# Side-chain requirements of a minibinder against PhnB

The binding site on the PhnB protein from Bacteroidota posed a problem of mixed chemistry. Methionine, leucine, proline and aromatic side chains lay beside charged residues and backbone polar groups, so a binder had to cover nonpolar surface without leaving buried polar atoms unpaired. Mutants of a 68-residue minibinder were compared at this site, each built from the running best. All structures and outcomes came from comparing computationally predicted interfaces, and none was measured.

Target sequence: MFVPKSIVSESTFQLTESPLFIPPVTPQLCVIKPDLIQTSKNMASISSYLTFSGNCLEAMTFYKECLGGELVLQTVGESPLAAFMPSHMKHYVLNSTLTNDTLVLMGSDMVPETGLSHGNSISMMLRCNSEEQARTYYSRLATDGVPTHPLEDTFWGAVFGDLTDKFGNHWLLYFEKKSNA

Starting binder: QKVKYSEYFWLIIAQFYLLNEREFKRKAHDEGKRKEYTRESRRFFLGYGFSDEAIDYAMEIMFILAAQ

The two are predicted to dock like this:
């Protein structure tokens, strides 16, 4: 398996701190007052939005256990519309957000009738702060999943691995070791 | 009267109501405002492939809930 060029080169660039801590909001079905959503420095932001087929509550709970953070979600059962809906949908997630200082992960059970496809073109990349953190996150996320590229040292001075988790989502874990002095 | 609707239909409607509950409540007791809001919302639901009958049903349910 080839490591993407953006991952393999120490000289390509280093990511600096970014304002990814802007609280996520519910999708754009409503008017959102600008003063309730802080946009950083006139730049748009991007977040992961994961779709599940009825098991979003289980999945997002698992990601909180793996990565930590605060999970906020709303289920069908909490909606006044629940009385009009099939009862088995009560635990379906309409929206959810897992946040901490450095990540935003969103998820829902808003799967279209055409079904869900995970594909192979997108992975979420965790840039870890230590080898220990990378190892811990990798081990947790890979539980009942597929450790497609075991976490290991690279020739350019990093620790890298990739996996597909038990929900079918793809992850890259990366830690860049200190450069030689 | 009663049409079976997919899980997707219900999820979209539930999410729509969640995001717009204040608008539904504000308009629920005025037939003219309900009709106008249904007209304004129709394009959105048509984008999800819902029939005109499904859209009318969904809006009626959401206004009934908001009027309570």
């Amino acid at each position: 398996m080839f490591v993407p060029k953006s991952i393999v080169s120490e000289s390509t660039f280093q990511l600096t701190e970014s304002p990814l801590f802007i609280p996520p909001v519910t999708p754009q079905l409503c008017v959102i007052k600008p003063d309730l959503i802080q946009t950083s420095k006139n730049m748009a932001s991007i977040s992961s939005y994961l779709t599940f087929s009825g098991n979003c509550l289980e999945a997002m709970t698992f990601y909180k256990e793996c990565l930590g953070g605060e999970l906020v979600l709303q289920t069908v059962g909490e909606s006044p519309l629940a009385a009009f809906m099939p009862s088995h949908m009560k635990h379906y997630v309409l929206n959810s957000t897992l946040t901490n200082d450095t990540l935003v992960l969103m998820g829902s059970d808003m799967v279209p009738e055409t079904g869900l496809s995970h594909g192979n073109s997108i992975s979420m990349m965790l840039r870890c702060n230590s080898e220990e953190q990378a190892r811990t996150y990798y081990s947790r996320l890979a539980t009942d999943g597929v450790p497609t590229h075991p976490l290991e040292d690279t020739f350019w001075g990093a620790v890298f691995g990739d996996l597909t988790d038990k929900f079918g989502n793809h992850w890259l874990l990366y830690f860049e070791k200190k450069s030689n002095a | 009267q009663k049409v079976k609707y997919s899980e997707y239909f219900w999820l979209i409607i539930a999410q729509f109501y969640l995001l717009n509950e204040r608008e539904f409540k504000r308009k629920a007791h005025d037939e003219g405002k309900r009709k106008e809001y249904t007209r304004e919302s129709r394009r959105f639901f048509l984008g999800y492939g819902f029939s005109d009958e499904a859209i009318d049903y969904a809006m009626e349910i959401m206004f009934i809930l908001a009027a309570q």

The binder's first helix supplied most of the starting interface, while Ile61 and Leu65 of its third helix rested against target Phe84.

## 1. S6K, Q15Y, F16Y and F44W

This mutant ranked worse than the start. Binder Lys6 lost serine's hydrogen bond to target Glu113, and binder Tyr15 still met target Met110 but lost glutamine's bond to the target's Leu94 backbone. Either loss may have mattered, whereas binder positions 16 and 44 made no stable contact before or after.

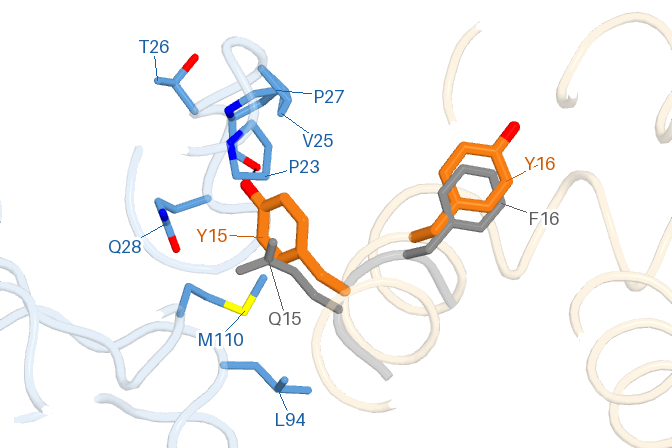
Q15Y and F16Y near target Thr26, Leu94 and Met110, with old side chains gray, new ones orange and target residues blue. In every panel, a dashed line is a polar contact in that particular model; the text counts only contacts that most of the models share.

## 2. S6A and F16M

Predicted affinity fell with S6A and F16M, and the binder could not be placed reliably. Alanine lacks the hydroxyl through which the binder's loop serine could bond to target Glu113, although its effect was not separated from that of F16M.

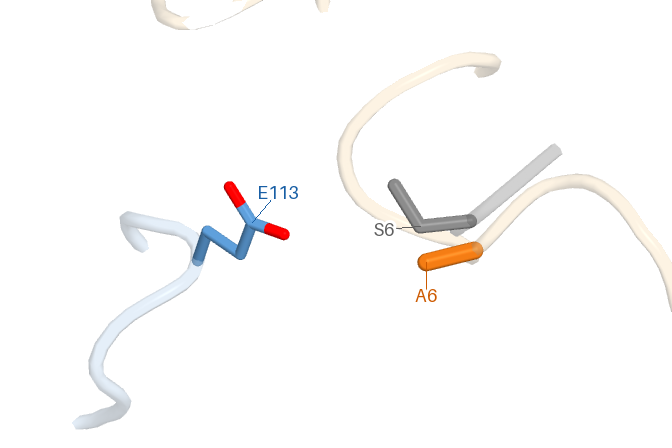
S6A beside target Glu113.

## 3. L11D and N20L

The pair L11D and N20L ranked worse and gave no dependable binding geometry. Binder Leu11 had nestled among target Met89, Tyr92 and Met110, while binder Asn20 had no lasting partner. The cost of stripping water from a carboxylate in that nonpolar patch was the likelier cause.

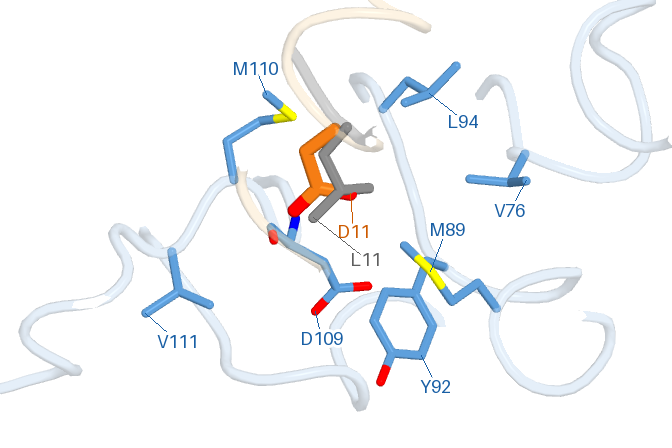
L11D overlaid on the earlier design's pose, among target Met89, Tyr92, Leu94 and Met110.

## 4. E7N and I13Y

With E7N and I13Y, predicted affinity fell sharply, and the binder's placement became uncertain. Binder Glu7 had hydrogen-bonded to target His88 and Tyr92, which a neutral amide might do less well. Tyrosine may also have crowded target Leu81, previously the partner of binder Ile13.

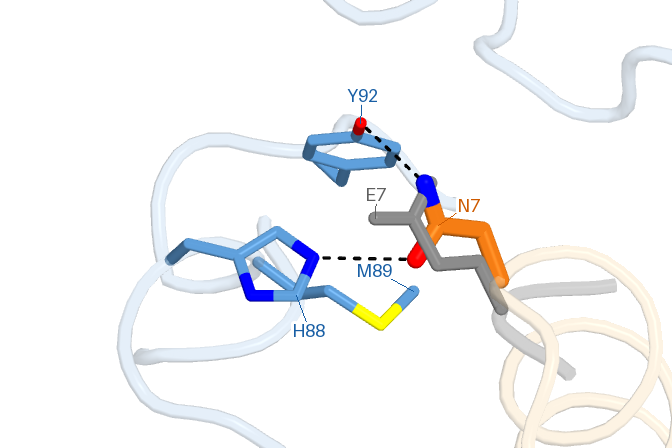
E7N with target His88, Met89 and Tyr92.

## 5. E7S, I12R, I61V and L65F

These four substitutions ranked worse, with no trustworthy model of the complex. They removed the binder's carboxylate at position 7, put a charge where its Ile12 had met target Met110, and reshaped both third-helix contacts with target Phe84. No single cause could be assigned.

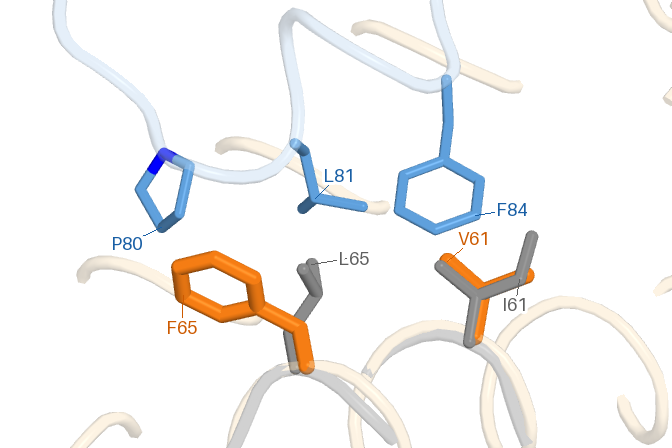
L65F and I61V overlaid on the earlier design's pose, beside target Pro80, Leu81 and Phe84.

## 6. E7I, L11E, F16I and L65V

A large fall in predicted affinity followed this combination, and its contacts could not be resolved. Plausibly the chemistry was mismatched twice: binder Ile7 could not hydrogen-bond to target His88 and Tyr92, and binder Glu11 brought charge to a nonpolar patch.

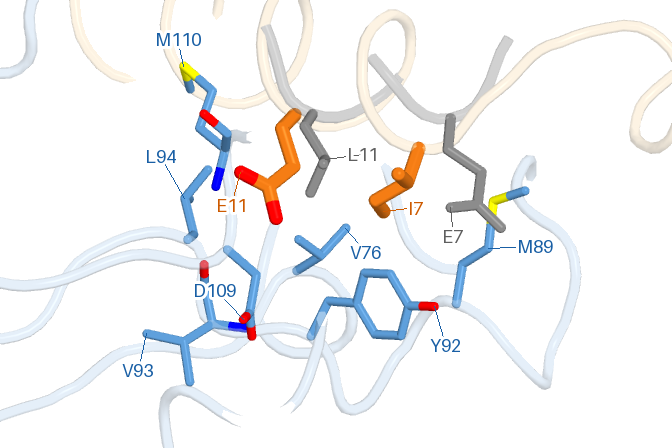
L11E and E7I near target Met89, Tyr92, Leu94 and Met110.

## 7. Q15W

On its own, Q15W ranked worse and left the binding mode in doubt. Binder Gln15 had touched target Met110 and bonded to the backbone of target Leu94, a strand residue. The rigid indole was probably too bulky to take the amide's place.

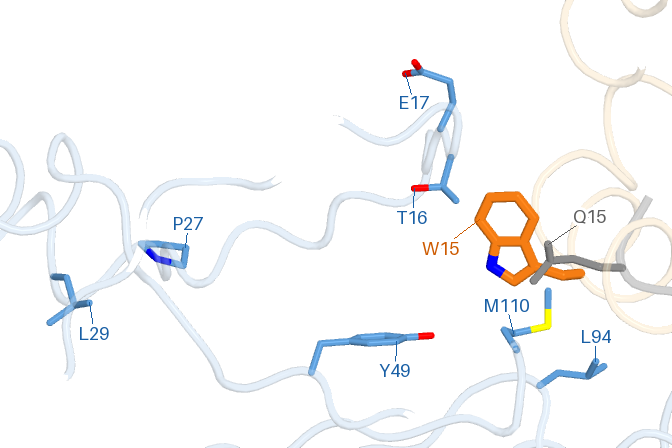
Q15W among target Pro27, Leu29, Tyr49, Leu94 and Met110.

## 8. Q15N and L65V

Predicted affinity rose with Q15N and L65V, and this mutant became the running best. Binder Asn15 lay against target Leu94, without glutamine's hydrogen bond, while binder Val65 retained target Pro80, Leu81 and Phe84. The binder shifted, so that its Trp10 gained target Pro86 and Met89 and its Leu19 left target Thr26. Shorter side chains may have allowed better seating, but neither substitution was tested alone.

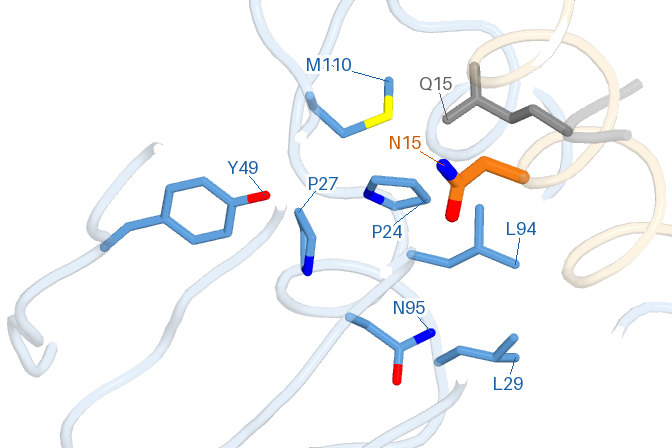
Q15N near target Leu94, Asn95 and Met110.

## 9. E7D

E7D left predicted affinity essentially unchanged and was not retained. Binder Asp7 preserved the hydrogen bonds to target His88 and Tyr92 and added packing against that histidine, suggesting that either length of acidic side chain served.

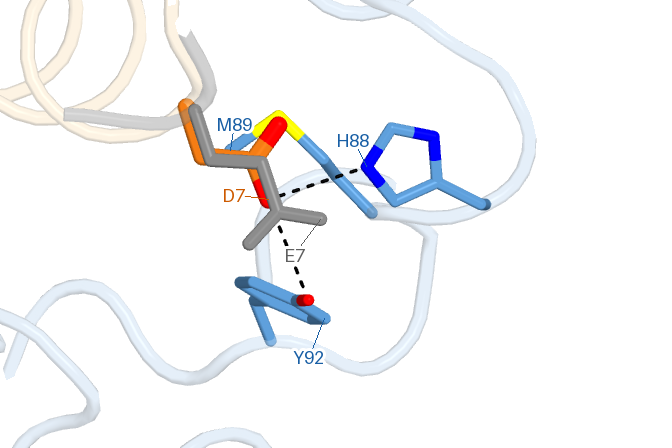
E7D facing target His88, Met89 and Tyr92.

## 10. L19D

The single substitution L19D ranked better and was carried forward. Neither leucine nor aspartate at this first-helix position made a persistent contact in the shifted pose, so the contacts did not explain the gain.

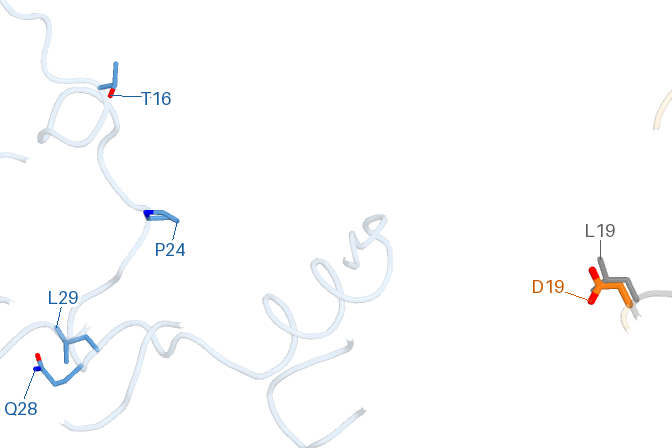
L19D with target Thr16, Pro24, Gln28 and Leu29.

## 11. E7D, N15E, E21L and I61R

This mutant ranked far worse than the running best. Binder Asp7 kept its hydrogen bonds, and binder position 21 lost only a glancing contact. Binder Glu15, however, met target Met110 instead of Leu94, and binder Arg61 held target Phe84 but lost Leu81. New charges against these nonpolar residues were the likeliest explanation.

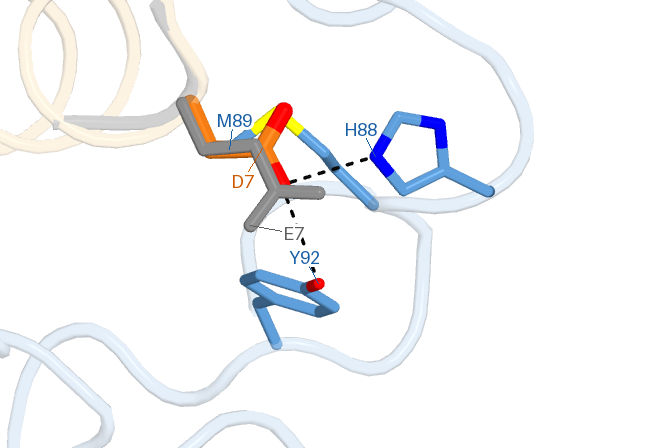
E7D alongside target His88, Met89 and Tyr92.

## 12. E7D and R43K

The ranking hardly moved with E7D and R43K, and neither was kept. Aspartate again bonded to target His88 and Tyr92, while position 43, in the binder's second helix, had no consistent target partner with either basic residue.

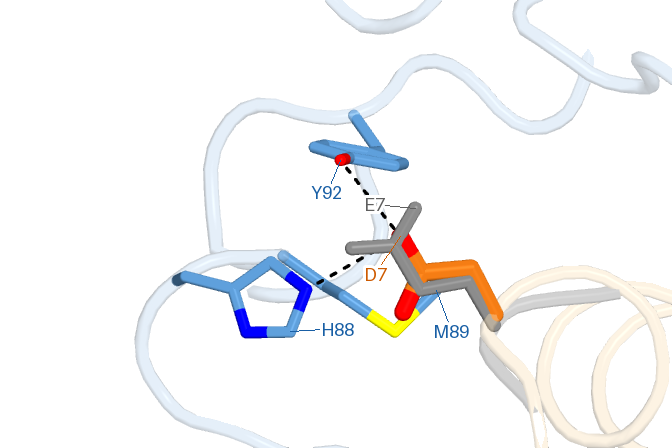
Target His88, Met89 and Tyr92 around E7D.

## 13. E7D, F9Q, F24I and I64K

Together these substitutions raised predicted affinity, and all four entered the running best. Binder Asp7 maintained the hydrogen bonds, binder Gln9 grazed target Glu113, and the binder's Ile24 and Lys64 made no stable contact. Elsewhere, binder Tyr8 gained target Met110 and binder Phe44 reached target Phe2, while packing on target Leu81 diminished. Since E7D alone had been neutral, the other substitutions probably contributed, perhaps indirectly.

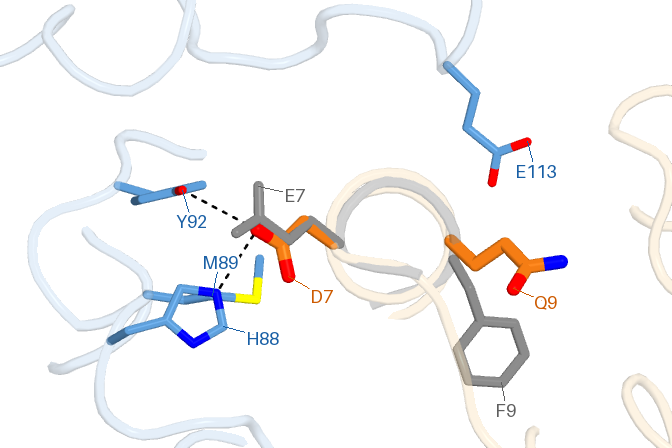
E7D and F9Q with target His88, Met89, Tyr92 and Glu113.

## 14. Y8R and E31P

Y8R with E31P ranked about level with the running best and was not adopted. Binder Arg8 kept target Pro112 and Glu113 but gave up Met110 and Val111, and binder Ser6 lost its hydrogen bond. New packing of binder Leu11 and Ile12 on the same target loop may have compensated. Binder position 31 stayed outside the interface.

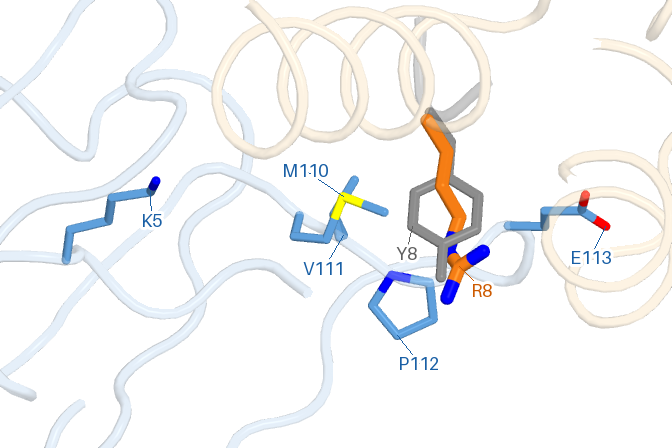
Y8R beside target Met110, Val111, Pro112 and Glu113.

## 15. Y8R, K33L, L46K and K64I

Predicted affinity held roughly steady in this mutant, leaving the running best in place. Binder Arg8 formed a salt bridge with target Glu113 and bonded to the target's Val111 backbone, while the other substituted residues made little or no contact. These gains were apparently offset by reduced packing at position 8 and the loss of two hydrogen bonds: that of binder Ser6, and one that binder Asn15 had by then formed with the target's Leu94 backbone.

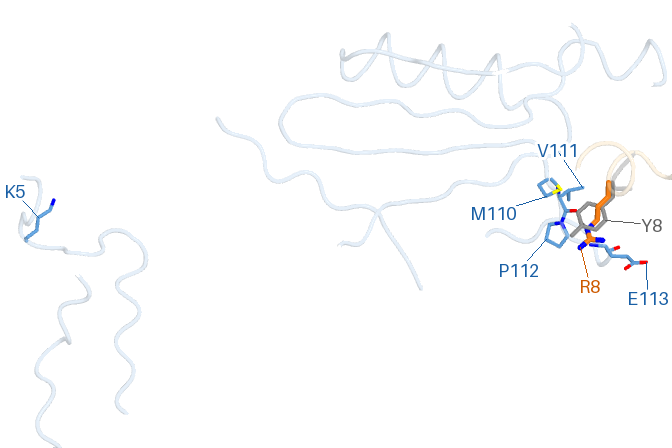
Y8R with target Lys5, Val111 and Glu113.

## 16. Y8F and V65I

The substitutions Y8F and V65I lowered predicted affinity. Binder Phe8, lacking the hydroxyl, no longer touched target Glu113, whereas binder Ile65 kept valine's partners. Binder Asn15 also lost both its bond and its packing with target Leu94, so either substitution might have acted by disturbing how the first helix sat.

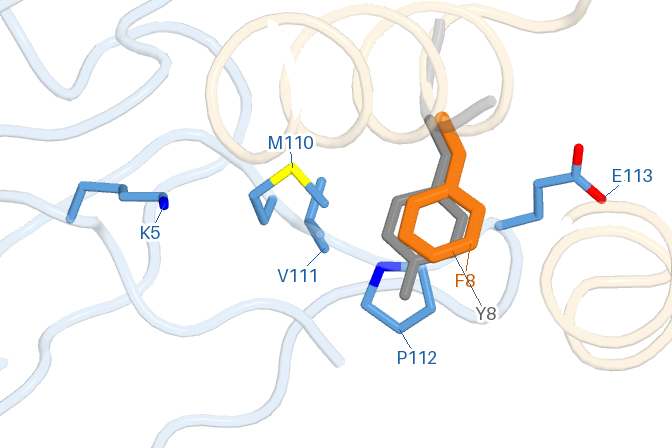
Y8F near target Met110, Val111, Pro112 and Glu113.

## 17. D7L, I13L, F16G and Y48I

This combination ranked far worse, and no reliable complex emerged. Leucine could not reproduce the bonds from binder Asp7 to target His88 and Tyr92, and glycine may have destabilized the binder's first helix. Binder positions 13, 16 and 48 had contributed little direct contact.

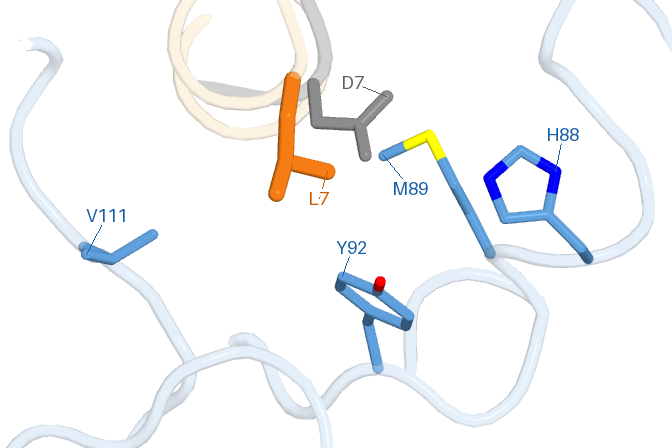
D7L among target His88, Met89, Tyr92 and Val111.

## What the predictions favored

Mutant 13 was the best overall and ranked far better than the start. It carried E7D, F9Q, Q15N, L19D, F24I, I64K and L65V, and its interface was predicted with confidence.

Final binder: QKVKYSDYQWLIIANFYLDNEREIKRKAHDEGKRKEYTRESRRFFLGYGFSDEAIDYAMEIMFKVAAQ

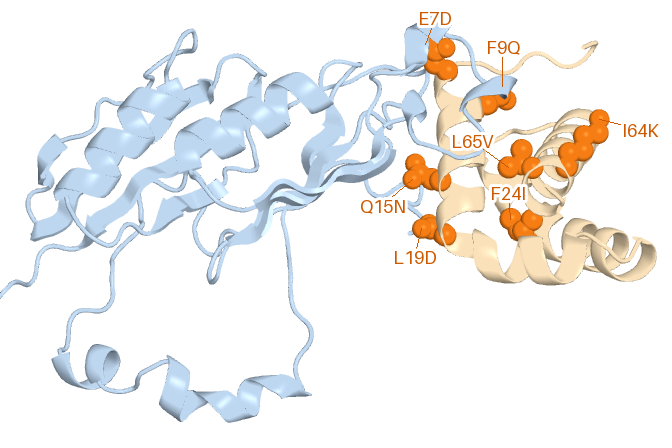
The final complex, with the target pale blue, the binder pale orange and side chains that differ from the start as orange spheres.

The predictions favored a largely nonpolar face on the binder's first helix. Its Trp10, Leu11 and Ala14 covered the target surface around Met85, Met89 and Leu94, and its Tyr17 joined Ile61 and Val65 over target Pro80, Leu81 and Phe84. Binder Tyr8 spanned the target loop from Met110 to Glu113, where arginine was also tolerated.

The preferred polar residues on the binder were aspartate or glutamate at position 7, facing target His88 and Tyr92, and a compact asparagine at position 15, beside target Leu94. Aspartate outranked leucine at binder position 19 for reasons the contacts left open, and the hydrogen bond from binder Ser6 appeared replaceable by other contacts.

The predictions argued directly against tryptophan at binder position 15. On the weaker evidence of combined substitutions, they also disfavored removing the acid at position 7, replacing Ser6, placing tyrosine at position 15, or introducing charge at positions 11, 15 and 61.